# Mutating a nanobody against a Homalodisca liturata protein

The target was a peptidase M20 dimerisation domain-containing protein from Homalodisca liturata, and the sequence used may represent a single domain. Its site combined helices and loops, with hydrophobic side chains lying close to serines, histidines and glutamates. All structures and binding effects described here were computed, and none was measured.

Target sequence: MASILSHAPRNPEVPIVAVENFLVELSPDKWYDVGAIVLSDIVRGLTLESFTQMTPVPSAIVAMAQEETPADYLTSAQGFKIPIGSLMASNLHVHPSEWHQAMTGVSRREMILLAARSLVNIYKNSLL

Starting nanobody sequence: EVQLVESGGGLVQAGGSLRLSCVASGIDHDLDYAAWYRQPPGNERDWVATILRKNTTYADSVKGRFTVSRDNAKNTLYLQMNSLEPEDTATYYCWDMREEIWGQGTLVTVSS

Predicted structure:
């Protein structure tokens, strides 16, 4: 979360928005990819989030990514050394940018746009 | 600076063979999670083959004709293409999954 914001343009009057995807295990061997949309309003000292819908990731793909990722890398919360998206795209036989669409019928762009719309309203409510 | 450079493309008669190479520079890993894609003229980039360590998989249209291999000492991924058909005409691209980068492509033209 903090590393996403460190590369944003420096205008303190304007909130900074960043997107990062991560995996979550909601129950044993039930893994999902989720996009986090993070808004940082430095002037107001606010950090707010909205999330995309979840996309299931087969446990075999997660196991493959874990096998290639050293344990100390995982404890740093950096994610996997082999991006899940590349493995998913290979498994689904699609372009690397298209695996969310291939899995769910909804593109990553659409998922992010919906989550961003949610974040706008969350931000407005935090100002009350 | 990480780069992938494909080579080995050219003009070949139907039924012929070519071996494509993808040489990586500036990487700190093997080309052990990688793929070949191709883009026919005027079309989208299509998946051709994947290598995940030792496990290789192929598009139905190339199974039995194409073989992926690698040489870790040279940071090189290969695509051996046999029994080429005019439908194999495309620009071929290498994709490294760890760095998520493409090469510049190498053109293969198969004449009838």

Residues are numbered sequentially along each chain, without an antibody numbering scheme. In the starting model, the nanobody's CDR loops met the target around Met64, Glu68, Ile82 and Ser86, while its framework lay against the target loop from His93 to Pro96. Each design mutated the nanobody and was compared with the baseline, the best sequence up to that point.

1. Met97 in CDR3, which packed against target Ser86, was changed to His. The predicted binding outlook was strongly negative, and the baseline was kept. No reliable binding pose emerged. A rigid, polar ring may have been a poor substitute for flexible, hydrophobic methionine.

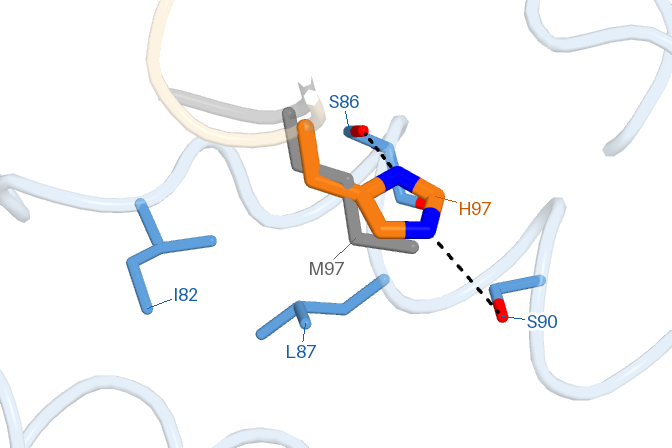
Met97 to His near target Ile82, Ser86, Leu87 and Ser90, with the old side chain gray, the new one orange and the target blue. Throughout, dashed lines are the polar contacts of just the one model drawn; some don't hold up in repeat predictions, and the text doesn't count them.

2. This design combined Asp32 to Tyr, Tyr33 to Ile and Trp95 to Ile. In CDR1, Asp32 sat near the like-charged target Glu68, while Tyr33 packed on target Met64, Glu68, Ile82 and Leu87 and hydrogen-bonded to Glu68. Trp95 in CDR3 rested on target Pro96. Together, the mutations appeared to disfavor binding in the prediction and were dropped. The pose was uncertain, and losing two aromatic rings may have outweighed any relief of charge repulsion.

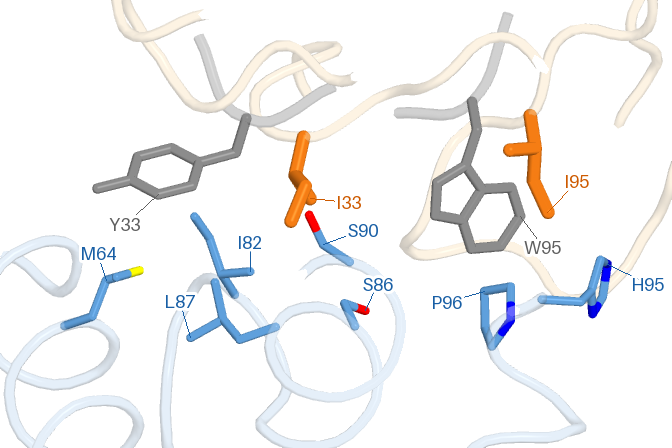
Tyr33 to Ile and Trp95 to Ile, with target residues including Met64, Ile82, Leu87 and Pro96.

3. Asn55 in CDR2, which had no lasting contact with the target, became Thr. The variant was expected to bind about as well as the baseline, which stayed in place. Threonine made no stable contact either, consistent with a position outside the interface.

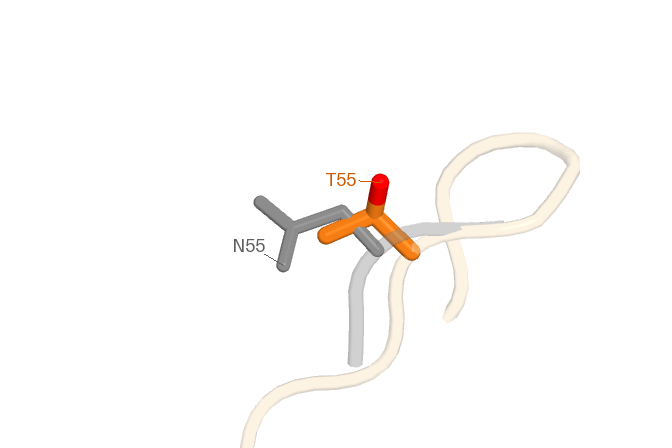
Asn55 to Thr, with no target residue near enough to be drawn.

4. Tyr33 to Phe, Asn55 to Thr and Trp95 to Tyr altered the ring beside target Met64 and Glu68, the non-contacting CDR2 position and the ring on target Pro96. The combination enhanced predicted affinity and became the baseline. Phe33 kept the packing but lost the hydrogen bond to Glu68, while Tyr95 stayed on Pro96 and added a hydrogen bond to target Ser86. Thr55 remained out of contact. This design alone could not apportion the gain.

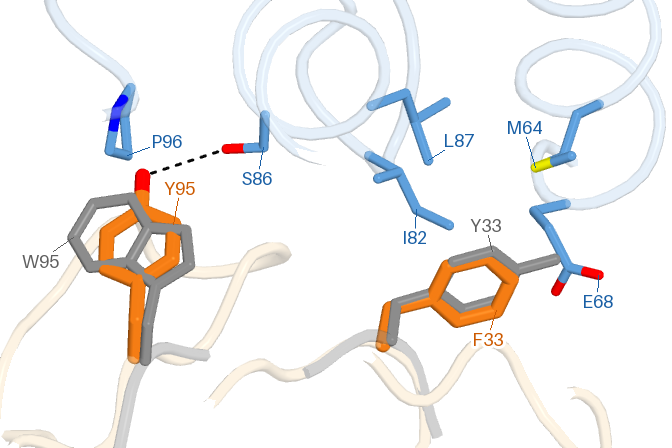
Tyr33 to Phe and Trp95 to Tyr, with target Met64, Glu68, Ile82, Ser86, Leu87 and Pro96.

5. Phe33 to Tyr and Tyr95 to Trp restored the original rings facing target Met64 and Pro96. They were joined by Arg98 to Asp, at a CDR3 residue that formed a salt bridge with target Glu68 and packed on Ile82. The modelled outlook was strongly negative, no credible pose was found, and the baseline stood. Charge reversal beside Glu68 was a plausible cause, although it was not tested alone.

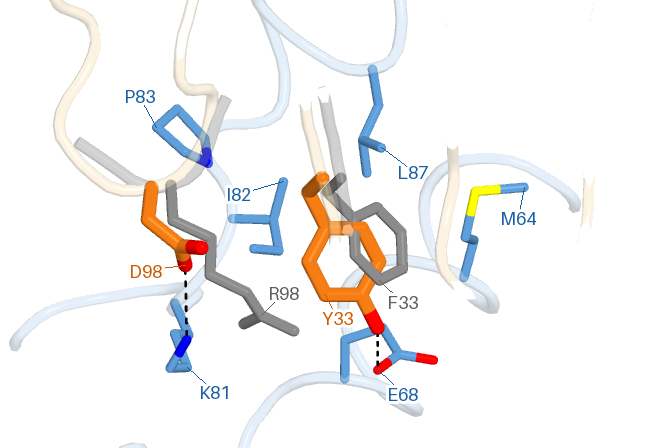
Phe33 to Tyr and Arg98 to Asp, with target residues including Met64, Glu68, Lys81 and Ile82.

6. Thr50 to Ile, Leu52 to Ile and Tyr95 to Val were made together. In CDR2, Thr50 packed on and hydrogen-bonded to target Ser90, and Leu52 touched target Met64. Tyr95 contacted target Ser86 and Pro96. As a group, the mutations were predicted to disfavor binding strongly and were discarded. The nanobody could not be placed reliably, perhaps because two hydrogen-bonding groups and a ring had gone at once.

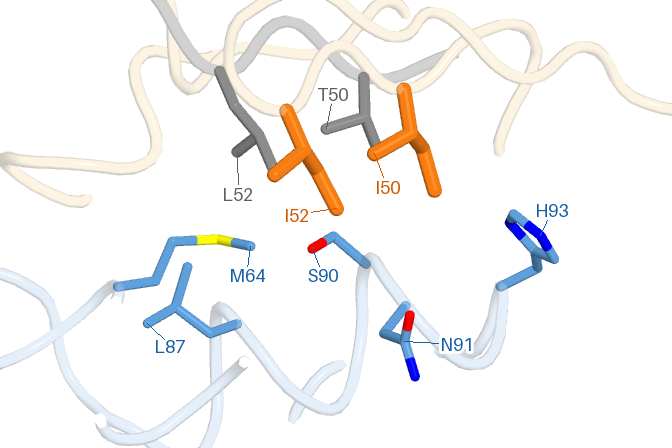
Leu52 to Ile and Thr50 to Ile, with target residues including Met64, Leu87 and Ser90.

7. Phe33 to Trp, Thr50 to Val and Arg53 to Ser changed the ring against target Met64, Ile82 and Leu87, the partner of target Ser90, and a CDR2 salt bridge to target Glu68. The variant was expected to bind far less tightly than the baseline and was set aside. Its pose was unresolved. Crowding by tryptophan or the lost polar interactions could each have contributed.

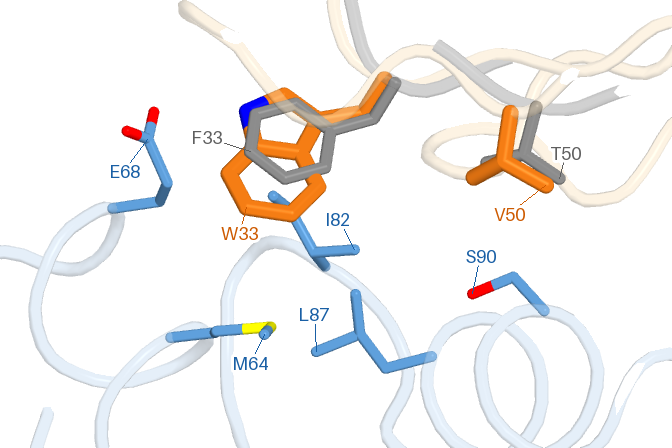
Phe33 to Trp and Thr50 to Val, with target Met64, Glu68, Ile82, Leu87 and Ser90.

8. Glu100 in CDR3, which packed on target Pro83, became Tyr. The mutation sharply reduced predicted affinity and was not kept. Tyrosine still packed on Pro83, so the contacts did not explain the loss.

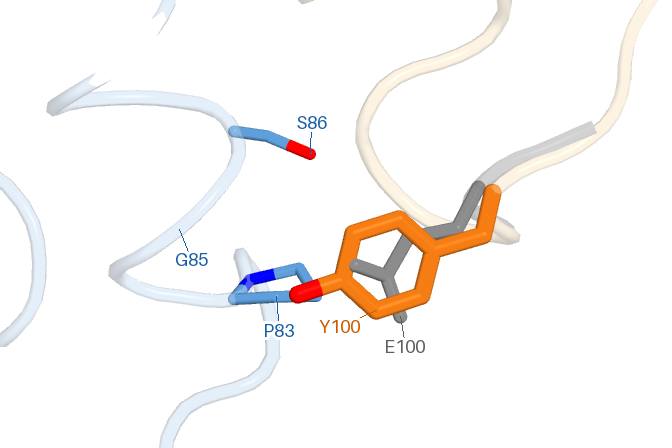
Glu100 to Tyr, with target Pro83, Gly85 and Ser86.

9. Leu52, lying against target Met64, was shortened to Val. The computed outlook was positive, and this design became the baseline. Val52 still touched Met64. Elsewhere, Arg53 gained a salt bridge to target Glu67 and Met97 gained packing on target Leu87 and Ser90, while Thr50 lost its hydrogen bond and packing with Ser90. The smaller side chain may have let neighboring residues settle more favorably.

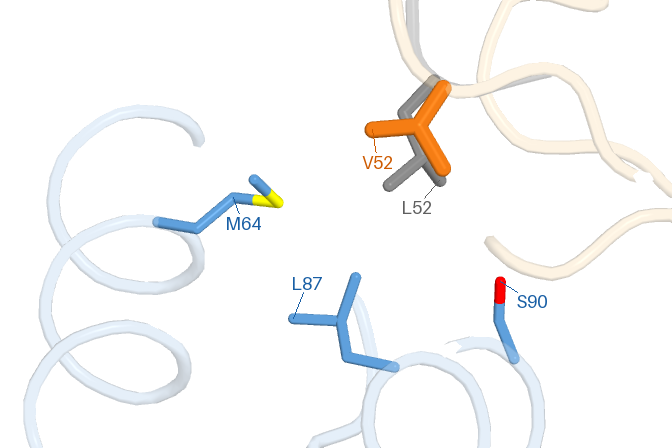
Leu52 to Val, with target Met64, Leu87 and Ser90.

10. Tyr95, which hydrogen-bonded to target Ser86 and packed on Pro96, became Thr. On its own, this mutation was predicted to disfavor binding strongly, and the baseline remained. Thr95 made no persistent target contact. It offered a hydroxyl but was probably too short to reach either partner.

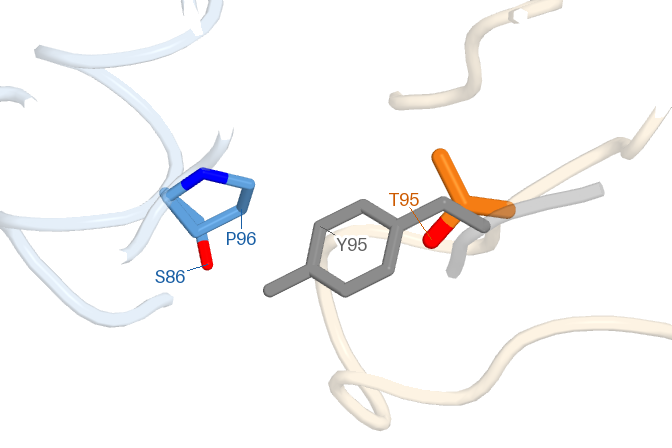
Tyr95 to Thr, with target Ser86 and Pro96.

11. Phe33 to Tyr and Tyr95 to Trp, at the rings facing target Met64 and Pro96, were combined with Met97 to Phe. Met97 now packed on target Ile82, Ser86, Leu87 and Ser90, and its backbone hydrogen-bonded to Ser86. The variant was expected to bind much less tightly and was dropped. As with His97, no dependable pose emerged, suggesting that rings fit this position poorly, though the other mutations clouded the comparison.

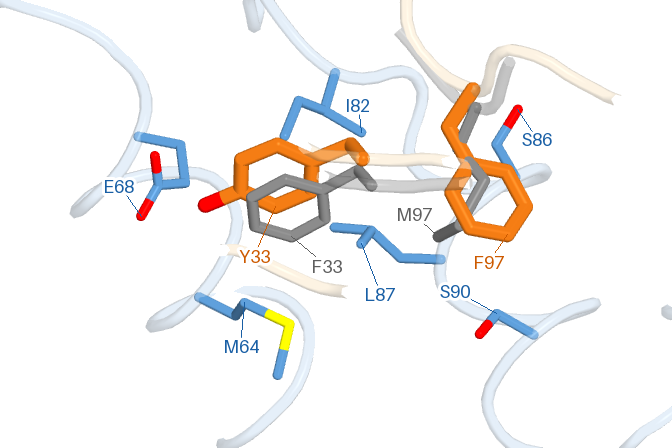
Met97 to Phe and Phe33 to Tyr, with target residues including Met64, Ile82, Ser86 and Leu87.

12. Tyr95, in contact with target Ser86 and Pro96, was changed to Trp alone. The mutation was roughly neutral for predicted affinity, so the baseline was unchanged. Trp95 kept the Pro96 packing but lost the hydrogen bond, and Met97 left target Leu87. In possible compensation, Glu100 hydrogen-bonded to target Ser86, Thr50 did so to Ser90, and framework Tyr37 packed on target Val94.

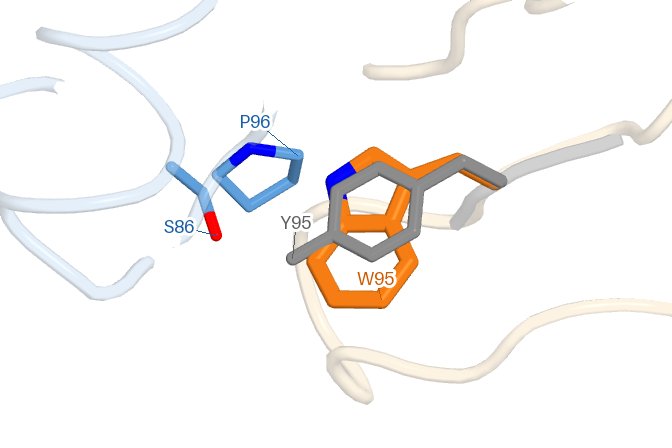
Tyr95 to Trp, with target Ser86 and Pro96.

13. Tyr95 to Phe removed the hydroxyl bonded to target Ser86 from the ring on Pro96. The predicted outlook was neutral, and tyrosine was retained. Phe95 packed on Pro96, and Glu100 again picked up a hydrogen bond to Ser86. Ring packing against proline therefore seemed to matter more than the hydroxyl.

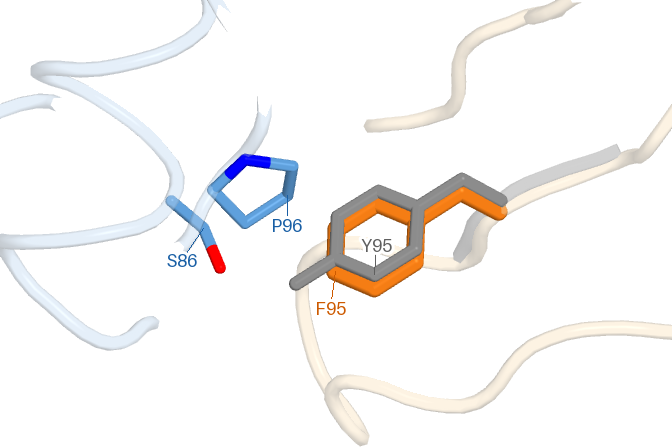
Tyr95 to Phe, with target Ser86 and Pro96.

14. Glu100, beside target Pro83, became Phe. Taken alone, the mutation appeared to disfavor binding strongly in the model and was discarded. Like tyrosine, phenylalanine preserved the Pro83 contact. Added bulk or the missing negative charge may have been responsible, but the contacts could not settle this.

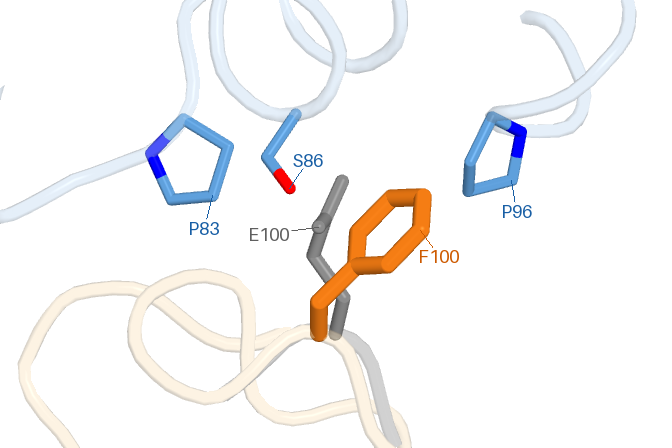
Glu100 to Phe, with target Pro83, Ser86 and Pro96.

15. Phe33, packed on target Met64, Glu68, Ile82 and Leu87, was changed to Tyr alone. The variant was expected to bind less tightly, and phenylalanine stayed. Tyr33 kept the packing and regained the hydrogen bond to Glu68. That bond may not have repaid the cost of removing a hydroxyl from water in largely hydrophobic surroundings. The result suggested that Phe33 had contributed to the gain in design 4.

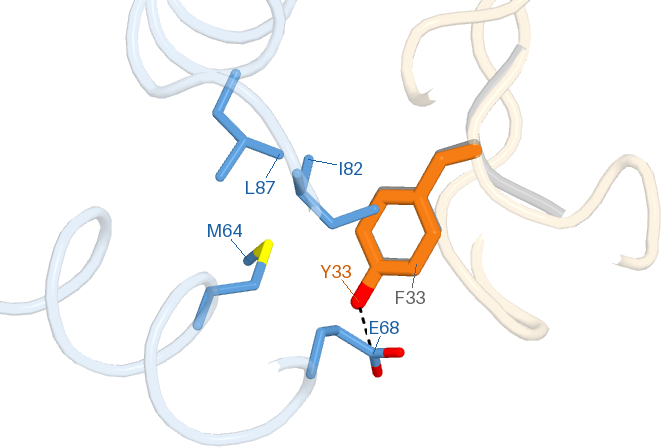
Phe33 to Tyr, with target Met64, Glu68, Ile82 and Leu87.

16. Arg53, which formed salt bridges with target Glu67 and Glu68, became Gln. The mutation reduced predicted affinity and was not adopted. Gln53 made only a hydrogen bond to Glu68, and Met97 lost its packing on target Leu87. A neutral amide probably complemented the acidic pair less well than a positive charge.

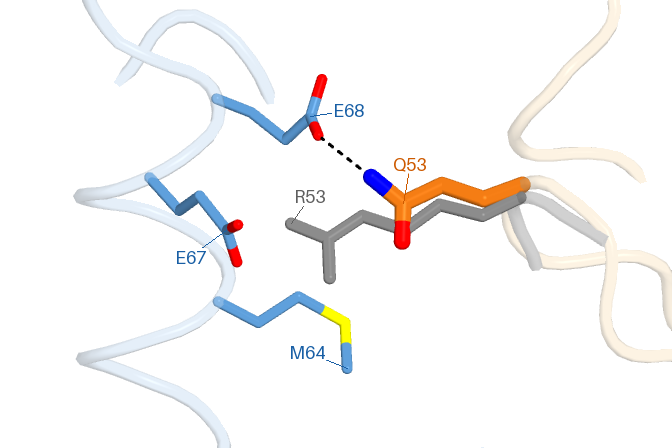
Arg53 to Gln, with target Met64, Glu67 and Glu68.

17. This design combined Arg53 to Gly, Arg98 to Lys and Glu100 to Asp. Arg53 paired with target Glu67 and Glu68, Arg98 contacted target Glu68 and Ile82, and Glu100 touched target Pro83. The computed outlook was strongly negative, and the baseline held. No convincing pose was obtained. Removing the Arg53 side chain probably hurt, but the two charge-preserving mutations could not be judged separately.

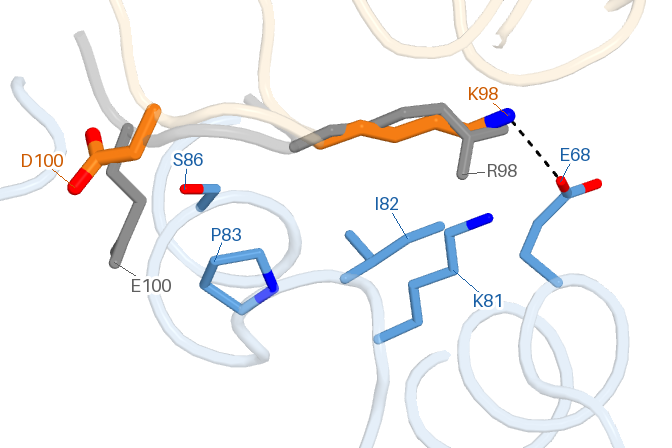
Arg98 to Lys and Glu100 to Asp, with target residues including Glu68, Ile82 and Pro83.

18. Phe33, lying against target Met64, Glu68, Ile82 and Leu87, became Asn. By itself, the mutation was predicted to disfavor binding strongly and was dropped. Asn33 touched only Ile82. Val52 lost target Met64, Met97 lost target Ser90, and Arg98 approached the like-charged target Lys81. A Thr50 hydrogen bond to Ser90 and Arg53 packing on Glu68 appeared, but apparently could not replace the hydrophobic ring.

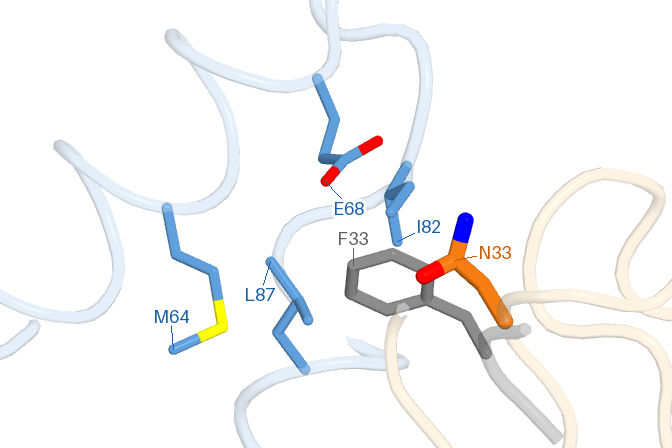
Phe33 to Asn, with target Met64, Glu68, Ile82 and Leu87.

19. Thr50, which now only grazed target Ser90, became Gln. The variant was expected to bind more tightly and became the baseline. Gln50 packed on Ser90 and hydrogen-bonded to both its side chain and its backbone. Tyr37 gained packing on target Val94 and Arg53 on target Met64, while Met97 lost target Leu87. The longer polar side chain probably spanned a gap that threonine bridged poorly.

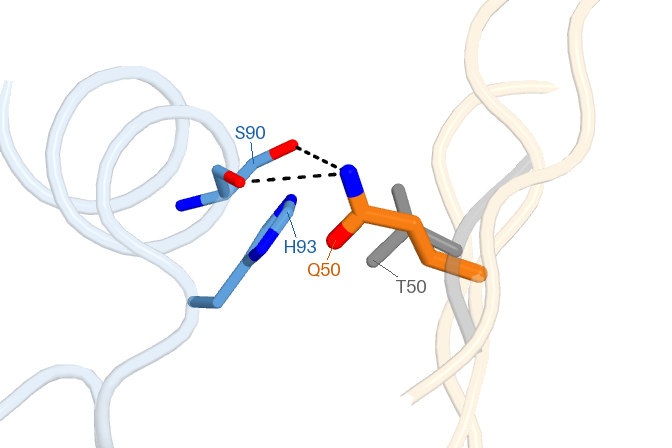
Thr50 to Gln, with target Ser90 and His93.

Design 19 was the best overall, with a confidently modelled interface and much better predicted binding than the starting nanobody. It carried Tyr33 to Phe, Thr50 to Gln, Leu52 to Val, Asn55 to Thr and Trp95 to Tyr.

Final nanobody sequence: EVQLVESGGGLVQAGGSLRLSCVASGIDHDLDFAAWYRQPPGNERDWVAQIVRKTTTYADSVKGRFTVSRDNAKNTLYLQMNSLEPEDTATYYCYDMREEIWGQGTLVTVSS

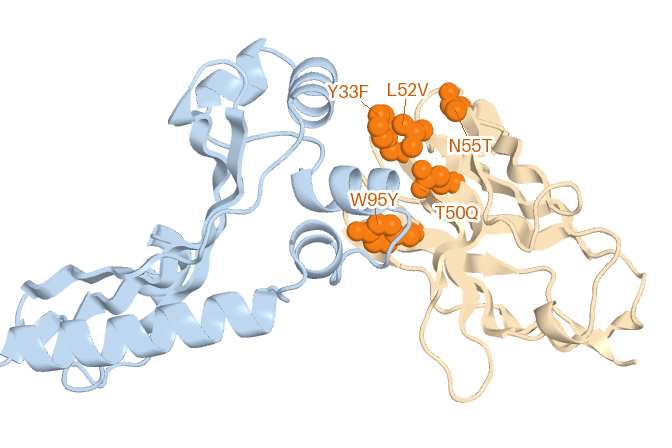
The whole final complex, with the target pale blue, the nanobody pale orange and the side chains that differ from the start as orange spheres.

For this target, the predictions favored hydrophobic packing flanked by well-placed polar groups. Nanobody position 33 did best with Phe against target Met64, Ile82 and Leu87, and position 95 with an aromatic ring on target Pro96, whether Tyr, Phe or Trp. The models also favored Gln50 reaching target Ser90, compact Val52 on Met64, flexible Met97 beside Ser86, and Glu100 at Pro83. Arg53 complemented target Glu67 and Glu68, as Arg98 did Glu68, although Arg98 was never mutated alone. Framework Tyr37, Arg45, Trp47 and Trp102 held the target loop from His93 to Pro96 but went untested. The predictions argued against small polar residues at 33 or 95, rings at 97 or 100, and loss of positive charge facing the target's glutamates.